# Designing a nanobody against a Neisseriales head decoration protein

Target, a head decoration protein from Neisseriales: MHAQLKTEGSYQPVALLSGDAASAHLKPVVVLAGQALSAGAVLGTITASKKVLLSLAAASDGSEKPDLILAHDVDASAGDTDALAYFTGPFNSQALTLGTGHSLASVFEPLRAKGIYLD

Starting nanobody, numbered sequentially along the chain: QVQLQESGGGLVQAGGSLRLSCAASGSTLSILLMGWYRQAPGKEREFVAAILRSGVTAYADSVKGRFTISRDNAKNTVYLQMNSLKPEDTAVYYCAVTLRSNLSQDYWGQGTQVTVSS

Computed backbone of the complex, before any changes:
């Protein structure tokens, strides 16, 4: 797909949302200190603290389960950072960032079960 | 414990502009996210725009470039400037907020009608 200028004056060849993007739903999250992530990162949620970070398959604190899609770039290197994440909606799989141990195949069904659909 | 009052809706011709406002009162000292949703007759409620206390914004693709969300943290008020309105923007517009104290709970206003005639 030929990309058009879509947001804040930037050129993006591949949009994060696909299909009927107006149906995507956002919630606020706290991104764990030390993370530096781009829009489209597949996040997991730490069960104990409810903070989010890039989902890694080898995690054992709950964040290994794909949960949310980061809505914008976040630099939490200086500390916990408030951010927006999608918890439902249709997404372009080519725009996602997957943590170590995850693949599009491994995240597809966990995300679909939460109402996050990959094309 | 949080009450939201929307205003600024009304009837406008296509191509026109409206500015919606939503003032939050009650236990509002730590409002993290403020946003707008809309619901047209026979359709599900859909996301329009949201803004964090930090100023970070998000928009639905259908409104990008036409709508601008802003907030005044001192007044606990969120605004939606709607330009280049189209008949498909016709809906009841709802204000919503999320408090820092409970990120899983949203509070909703009663809604304000926006009608865009062709």
């Amino acid at each position: 797909m030929h990309a058009q200028l879509k947001t804040e004056g930037s050129y993006q060849p591949v949009a994060l949302l696909s299909g009927d993007a107006a149906s995507a739903h956002l919630k606020p999250v706290v991104v764990l200190a030390g993370q530096a992530l781009s829009a489209g990162a597949v996040l997991g949620t730490i069960t104990a603290s409810k903070k989010v970070l890039l989902s890694l398959a080898a995690a054992s604190d709950g964040s290994e389960k794909p949960d949310l899609i980061l809505a914008h770039d976040v630099d939490a290197s200086a500390g916990d950072t408030d951010a927006l994440a999608y918890f439902t909606g249709p997404f372009n799989s080519q725009a996602l960032t997957l943590g170590t141990g995850h693949s599009l195949a491994s995240v597809f069904e966990p995300l679909r079960a939460k109402g996050i659909y990959l094309d | 414990q949080v009450q939201l009052q929307e205003s600024g809706g009304g009837l406008v011709q296509a191509g026109g502009s409206l500015r919606l406002s939503c003032a939050a009162s009650g236990s509002t000292l730590s409002i993290l996210l403020m946003g707008w949703y809309r619901q047209a007759p026979g359709k599900e409620r859909e996301f329009v725009a949201a803004i964090l206390r930090s100023g970070v914004t998000a928009y639905a693709d259908s409104v990008k470039g036409r709508f601008t969300i802003s907030r005044d943290n001192a007044k606990n008020t969120v605004y939606l400037q709607m330009n280049s309105l189209k008949p498909e923007d016709t809906a009841v517009y709802y204000c919503a907020v999320t408090l820092r104290s409970n990120l899983s709970q949203d509070y909703w206003g009663q809604g304000t009608q926006v009608t865009v005639s062709s």

All structures and binding changes here are computed predictions, not measurements.

## Trial 1: L32F/T98G

The binder's Leu32, in CDR1, rests against target Pro28 and Asp82, and its Thr98, in CDR3, also meets Pro28. With L32F/T98G, the binder is expected to bind far less tightly, and the starting design remains the current lead.

The variant cannot be placed reliably on the target. Phenylalanine may crowd Pro28, or glycine may leave a gap and loosen CDR3.

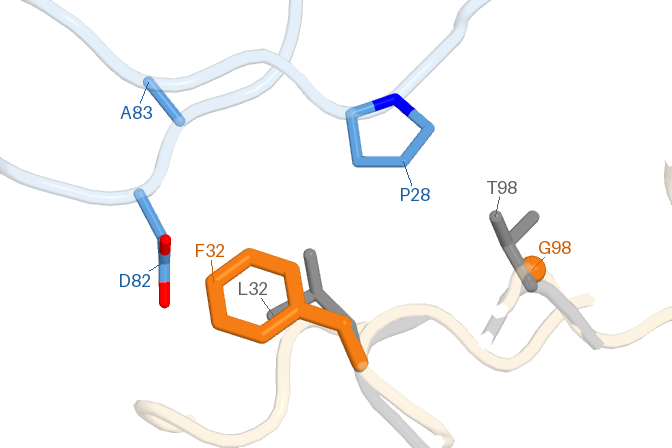
L32F/T98G laid onto the earlier pose near target Pro28 and Asp82, with old side chains gray, new ones orange and target residues blue. The close-ups each come from a single predicted structure, whose polar contacts are dashed; the description keeps to bonds found in a majority of the models.

## Trial 2: L33F/D106F

Binder Leu33, in CDR1, touches target Pro28 and Leu84, while Asp106, in CDR3, has no steady partner. As for L33F/D106F, the binder ends up binding better in the prediction, and the variant becomes the current lead.

The pose shifts. Phe33 keeps both contacts and adds target Lys27, Phe106 lies against Lys27 and Phe87, and binder Ser104 gains a hydrogen bond to Lys27. The rings plausibly cover more nonpolar surface, including the lysine's hydrocarbon stem, but neither can be credited alone.

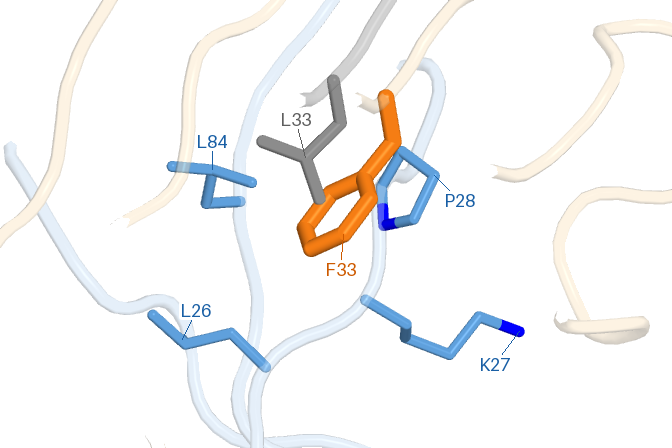
L33F beside target Lys27, Pro28 and Leu84.

## Trial 3: L103D

Binder Leu103, in CDR3, sits against target Pro28 and Val29. The L103D variant, modelled in complex with the target, appears a much weaker binder and is set aside.

No dependable pose emerges. Aspartate is shorter than leucine and costly to strip of water, so it probably suits this nonpolar stretch of strand poorly.

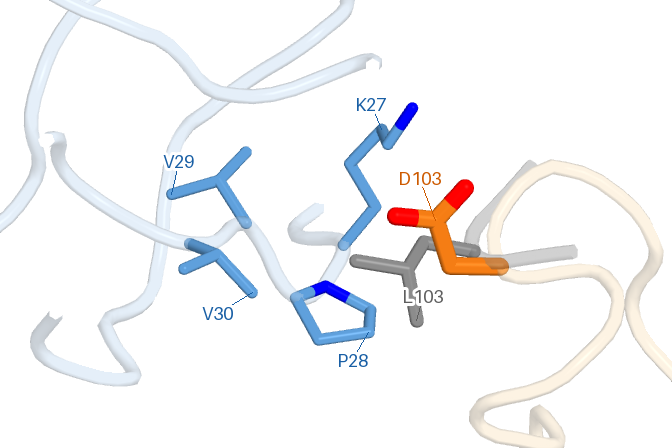
L103D laid onto the earlier pose near target Pro28 and Val29.

## Trial 4: A58V/L103Y/F106Y

Binder Ala58, in CDR2, grazes target Leu26 and Leu84. Leu103 covers target Pro28 and Val29, and Phe106 meets target Lys27 and Phe87. The predicted effect of A58V/L103Y/F106Y is strongly unfavorable for binding, so the current lead stands.

The binder's placement becomes uncertain. All three mutations add bulk and two add hydroxyl groups, so crowding or a buried polar group could be responsible.

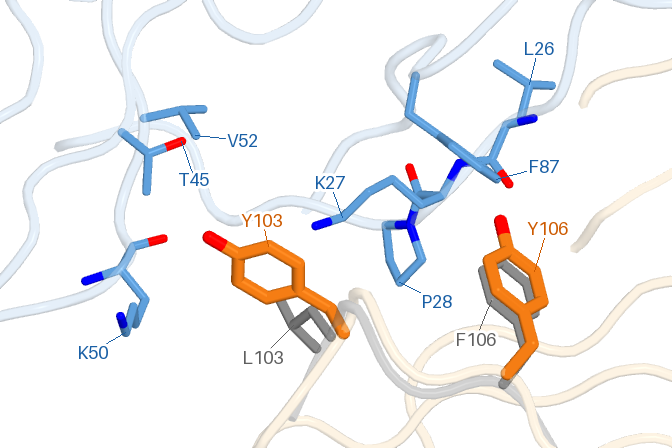
L103Y/F106Y laid onto the earlier pose near target Lys27, Pro28 and Phe87.

## Trial 5: R100A

Binder Arg100, in CDR3, forms a salt bridge with target Asp82. By the prediction, R100A is a large loss for binding, and it is not kept.

Ala100 has no steady contact, the pose shifts, and binder Phe106 loses target Phe87. The wider rearrangement may matter here, so the result does not establish what the salt bridge itself is worth.

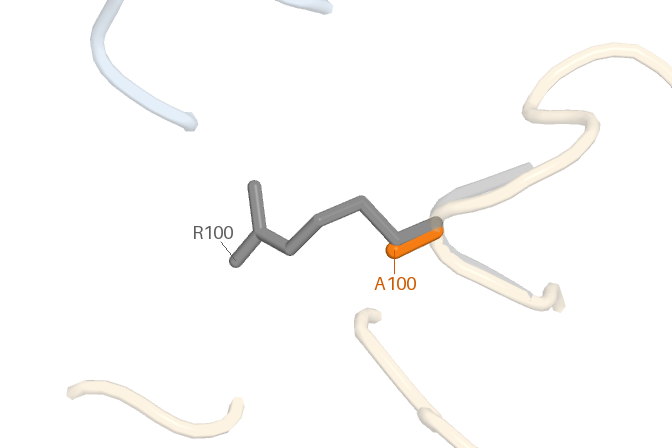
R100A with the old binder laid onto the new pose, where no target residue is close enough to draw.

## Trial 6: S104D

Binder Ser104, in CDR3, hydrogen-bonds to target Lys27. With S104D, the binder is expected to bind more tightly, and this variant becomes the current lead.

Asp104 turns the hydrogen bond into a salt bridge. Since the mutation comes alone, the gain is its own, most likely because a negative charge now faces the lysine's positive tip.

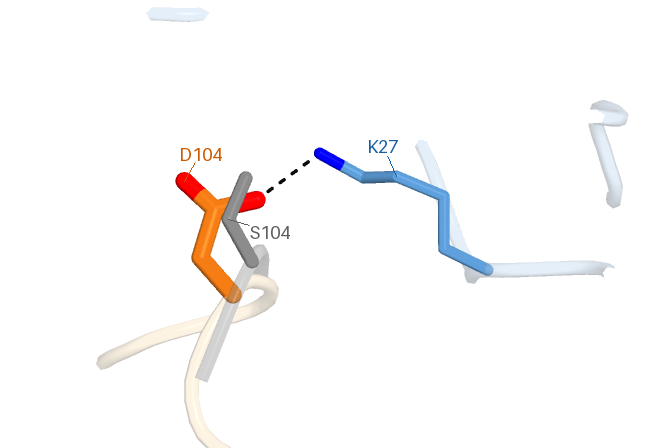
S104D beside target Lys27.

## Trial 7: A58G/T98E

Binder Ala58 lightly brushes target Leu26 and Leu84, and Thr98 touches target Pro28. As for A58G/T98E, the binder ends up binding far worse in the model, and both mutations are dropped.

The complex has no trustworthy arrangement. Glutamate may be a poor neighbor for the nonpolar proline ring, although glycine could also loosen CDR2.

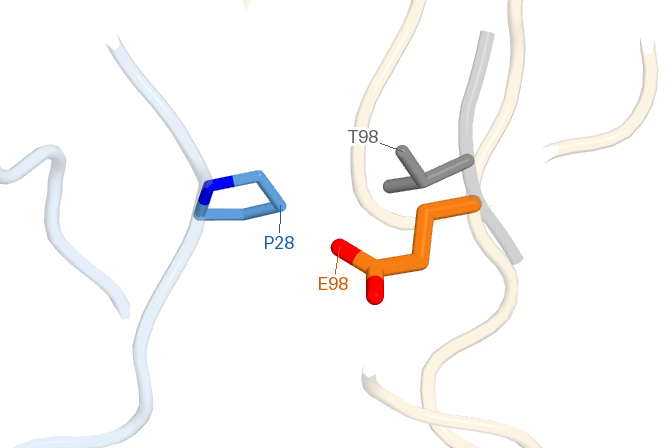
T98E beside target Pro28.

## Trial 8: L32A

Binder Leu32 spans target Pro28 and Asp82. Modelled with the target, the L32A variant appears a weaker binder, so leucine stays.

Ala32 keeps neither contact. A methyl group seems too short to reach this surface.

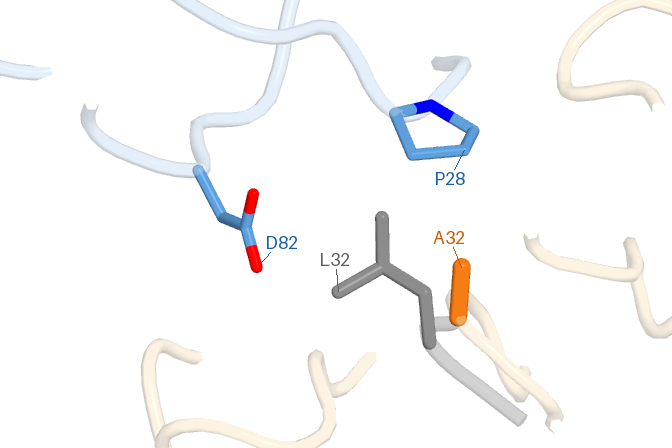
L32A near target Pro28 and Asp82.

## Trial 9: T98L/D104Q

Binder Thr98 adjoins target Pro28, and Asp104 pairs with target Lys27. The computed effect of T98L/D104Q is strongly unfavorable for binding, leaving the current lead unchanged.

No reliable pose is found. Neutral glutamine cannot form the salt bridge, and leucine may be too large at position 98, but their shares cannot be separated.

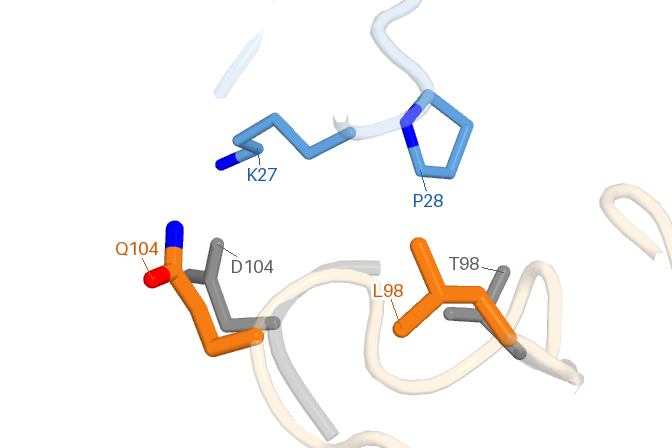
T98L/D104Q laid onto the earlier pose near target Lys27 and Pro28.

## Trial 10: L103Y/D104L

Binder Leu103 lies on target Pro28 and Val29, next to the salt bridge from Asp104 to target Lys27. In the model, L103Y/D104L is a large loss for binding and is not carried forward.

Tyr103 keeps both contacts, adds target Val30 and hydrogen-bonds to the backbone of target Lys50. Leu104 only skims Lys27 and Lys50. Losing the charge pair plausibly outweighs the added contacts, though tyrosine may carry a cost of its own.

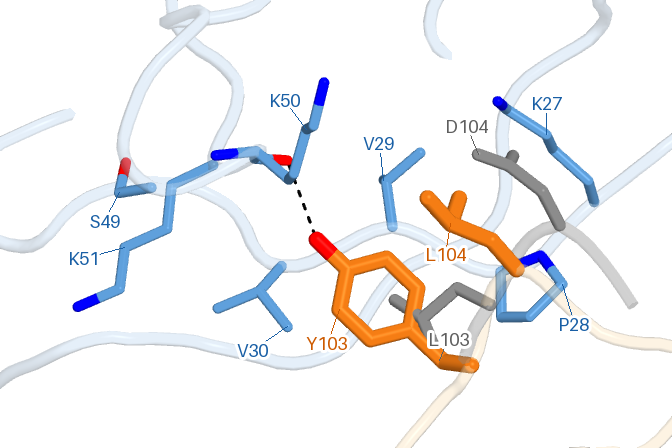
L103Y/D104L beside target Lys27, Pro28, Val29, Val30 and Lys50.

## Trial 11: R100D

Binder Arg100 pairs with target Asp82, and this mutation reverses its charge. With R100D, the binder is expected to bind about as tightly, and the current lead keeps arginine.

Asp100 has no steady partner, so the salt bridge appears dispensable in this design. The contacts do not explain why aspartate is tolerated when alanine, tried before S104D, is not.

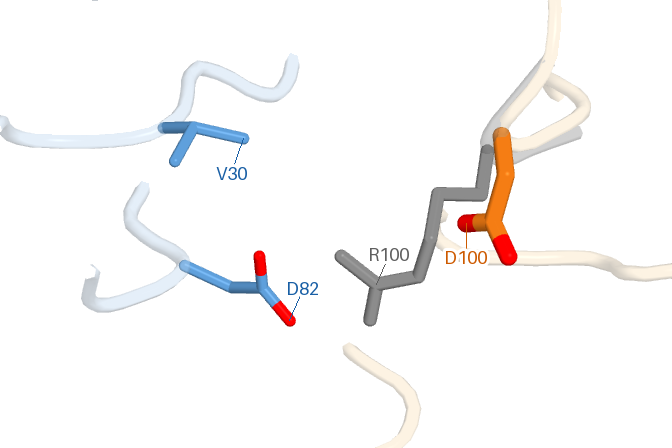
R100D near target Val30 and Asp82.

## Trial 12: L32M/T98V/S101D

Binder Leu32 touches target Pro28 and Asp82, Thr98 touches Pro28, and Ser101, in CDR3, makes no steady contact. As for L32M/T98V/S101D, the binder ends up with better predicted binding, and all three mutations enter the current lead.

Met32 retains both partners and also reaches target Val29. Val98 stays on Pro28, with a methyl replacing threonine's hydroxyl, while Asp101 remains unpartnered. Better nonpolar packing around the proline is a reasonable explanation, though no mutation is isolated.

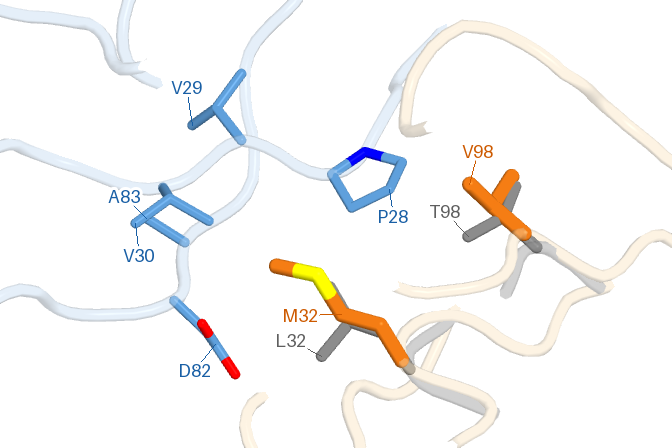
L32M/T98V beside target Pro28, Val29 and Asp82.

## Trial 13: L52P

Binder Leu52, in CDR2, lies along target Asp82, Ala83 and Leu84. The modelled L52P variant appears a far weaker binder and is discarded.

Its position on the target is unresolved. Proline lacks leucine's reach and constrains the backbone, so it may both uncover this strand and distort CDR2.

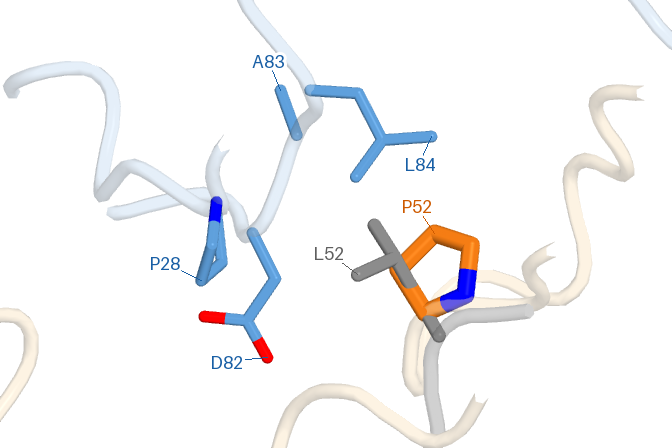
L52P near target Asp82, Ala83 and Leu84.

## Trial 14: A58E

Binder Ala58 makes only glancing contact with target Leu26 and Leu84. The predicted effect of A58E is roughly neutral for binding, so alanine is retained.

Glu58 settles against both leucines and target Ala71. The extra packing may be offset by bringing a charge near nonpolar residues without a partner.

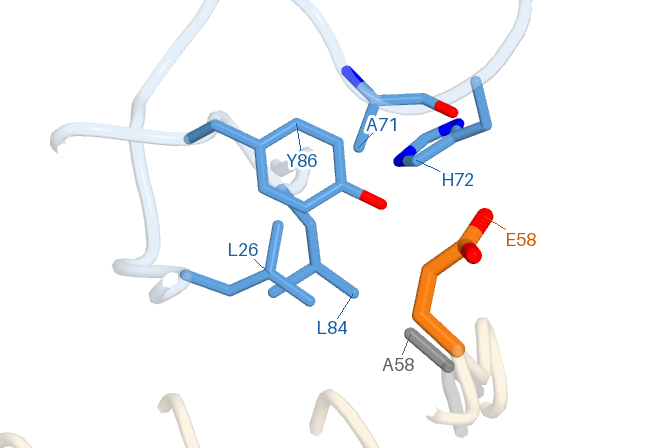
A58E beside target Leu26, Ala71 and Leu84.

## Trial 15: M32R/R100W/L103A

Binder Met32 covers target Pro28, Val29 and Asp82. Arg100 pairs with Asp82, and Leu103 meets Pro28 and Val29. By the prediction, M32R/R100W/L103A is a loss for binding, and the current lead stands.

Arg32 keeps only Pro28, Trp100 finds no steady contact, and Ala103 just grazes target Lys27 and Pro28. Since trial 11 tolerates losing the Asp82 salt bridge, thinner packing over Pro28 and Val29 is a plausible cause.

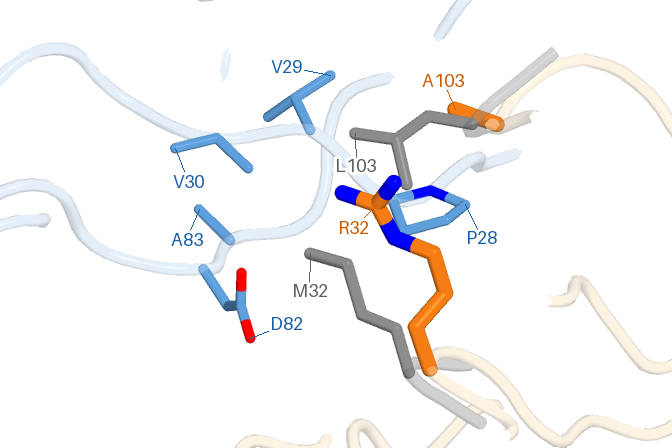
M32R/L103A near target Pro28, Val29 and Asp82.

## Trial 16: L52K/D104N

Binder Leu52 rests on target Asp82, Ala83 and Leu84, while Asp104 pairs with target Lys27. With L52K/D104N, the binder is expected to bind far less tightly, and neither mutation is kept.

The variant has no dependable placement. Asparagine keeps aspartate's shape but loses its charge, and lysine may suit Ala83 and Leu84 poorly despite the nearby Asp82. Either could account for the result.

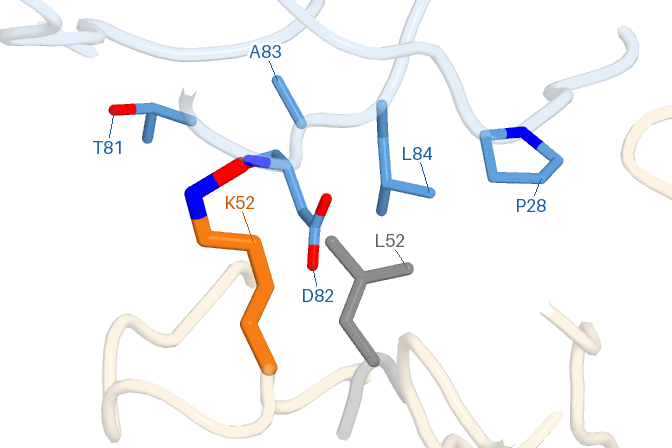
L52K near target Asp82, Ala83 and Leu84.

## Trial 17: A58E/L99P

Binder Ala58 brushes target Leu26 and Leu84, and Leu99, in CDR3, has no steady contact. As for A58E/L99P, the binder ends up binding about as well as before in the model, and the current lead is unchanged.

Glu58 again lies against both leucines, and Pro99 stays unpartnered. Together with trial 14, this suggests that position 99 tolerates proline.

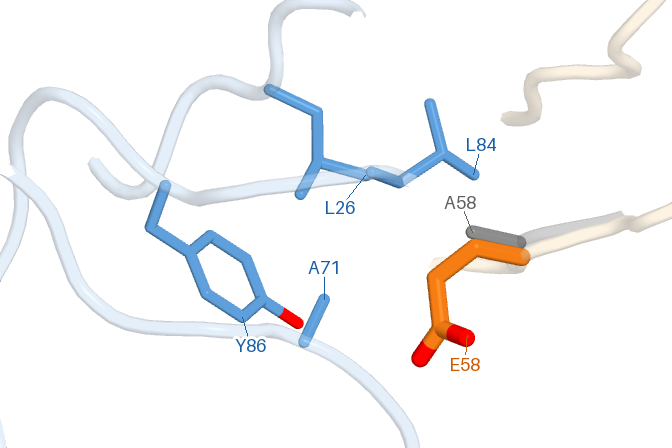
A58E beside target Leu26 and Leu84.

## The final design

The best design comes from trial 12 and carries L32M/L33F/T98V/S101D/S104D/D106F. It is predicted to bind far better than the starting nanobody, with a confidently modelled interface.

Final sequence: QVQLQESGGGLVQAGGSLRLSCAASGSTLSIMFMGWYRQAPGKEREFVAAILRSGVTAYADSVKGRFTISRDNAKNTVYLQMNSLKPEDTAVYYCAVVLRDNLDQFYWGQGTQVTVSS

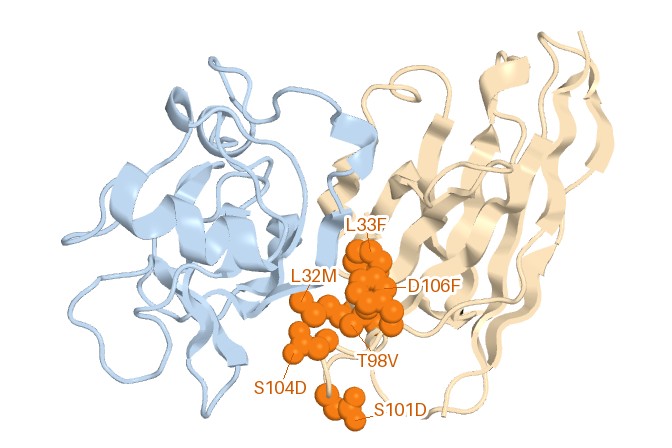
The final complex, with the target pale blue, the binder pale orange and side chains that differ from the start shown as orange spheres.

## What this target wants from a binder

The predictions favor nonpolar cover for the target strand around Pro28. Binder Met32, Phe33, Val98 and Leu103 all converge on that proline, with Met32 and Leu103 extending to Val29. On the target's Asp82 to Leu84 strand, they favor leucine at binder position 52, accompanied by Phe33 against Leu84.

At target Lys27, they favor aspartate at binder position 104, with Phe33 and Phe106 alongside. Every variant replacing that aspartate fares much worse, although each carries a second mutation. The salt bridge from binder Arg100 to target Asp82 appears less essential, and positions 58 and 99 allow some variation.

Further contacts, untested by mutation, come from binder Val56 on target His72 and from the framework. Binder Tyr37 and Arg45 hydrogen-bond with target Leu26 and His25 respectively, Glu46 meets target Ala22, and Phe47 meets Leu26.

The predictions disfavor alanine at binder positions 32 and 100, aspartate at 103 and proline at 52. With less certainty, they also disfavor glycine, glutamate or leucine at 98 and tyrosine at 103, each seen only in combination. Added contacts alone do not guarantee better predicted binding, as trials 10 and 14 show.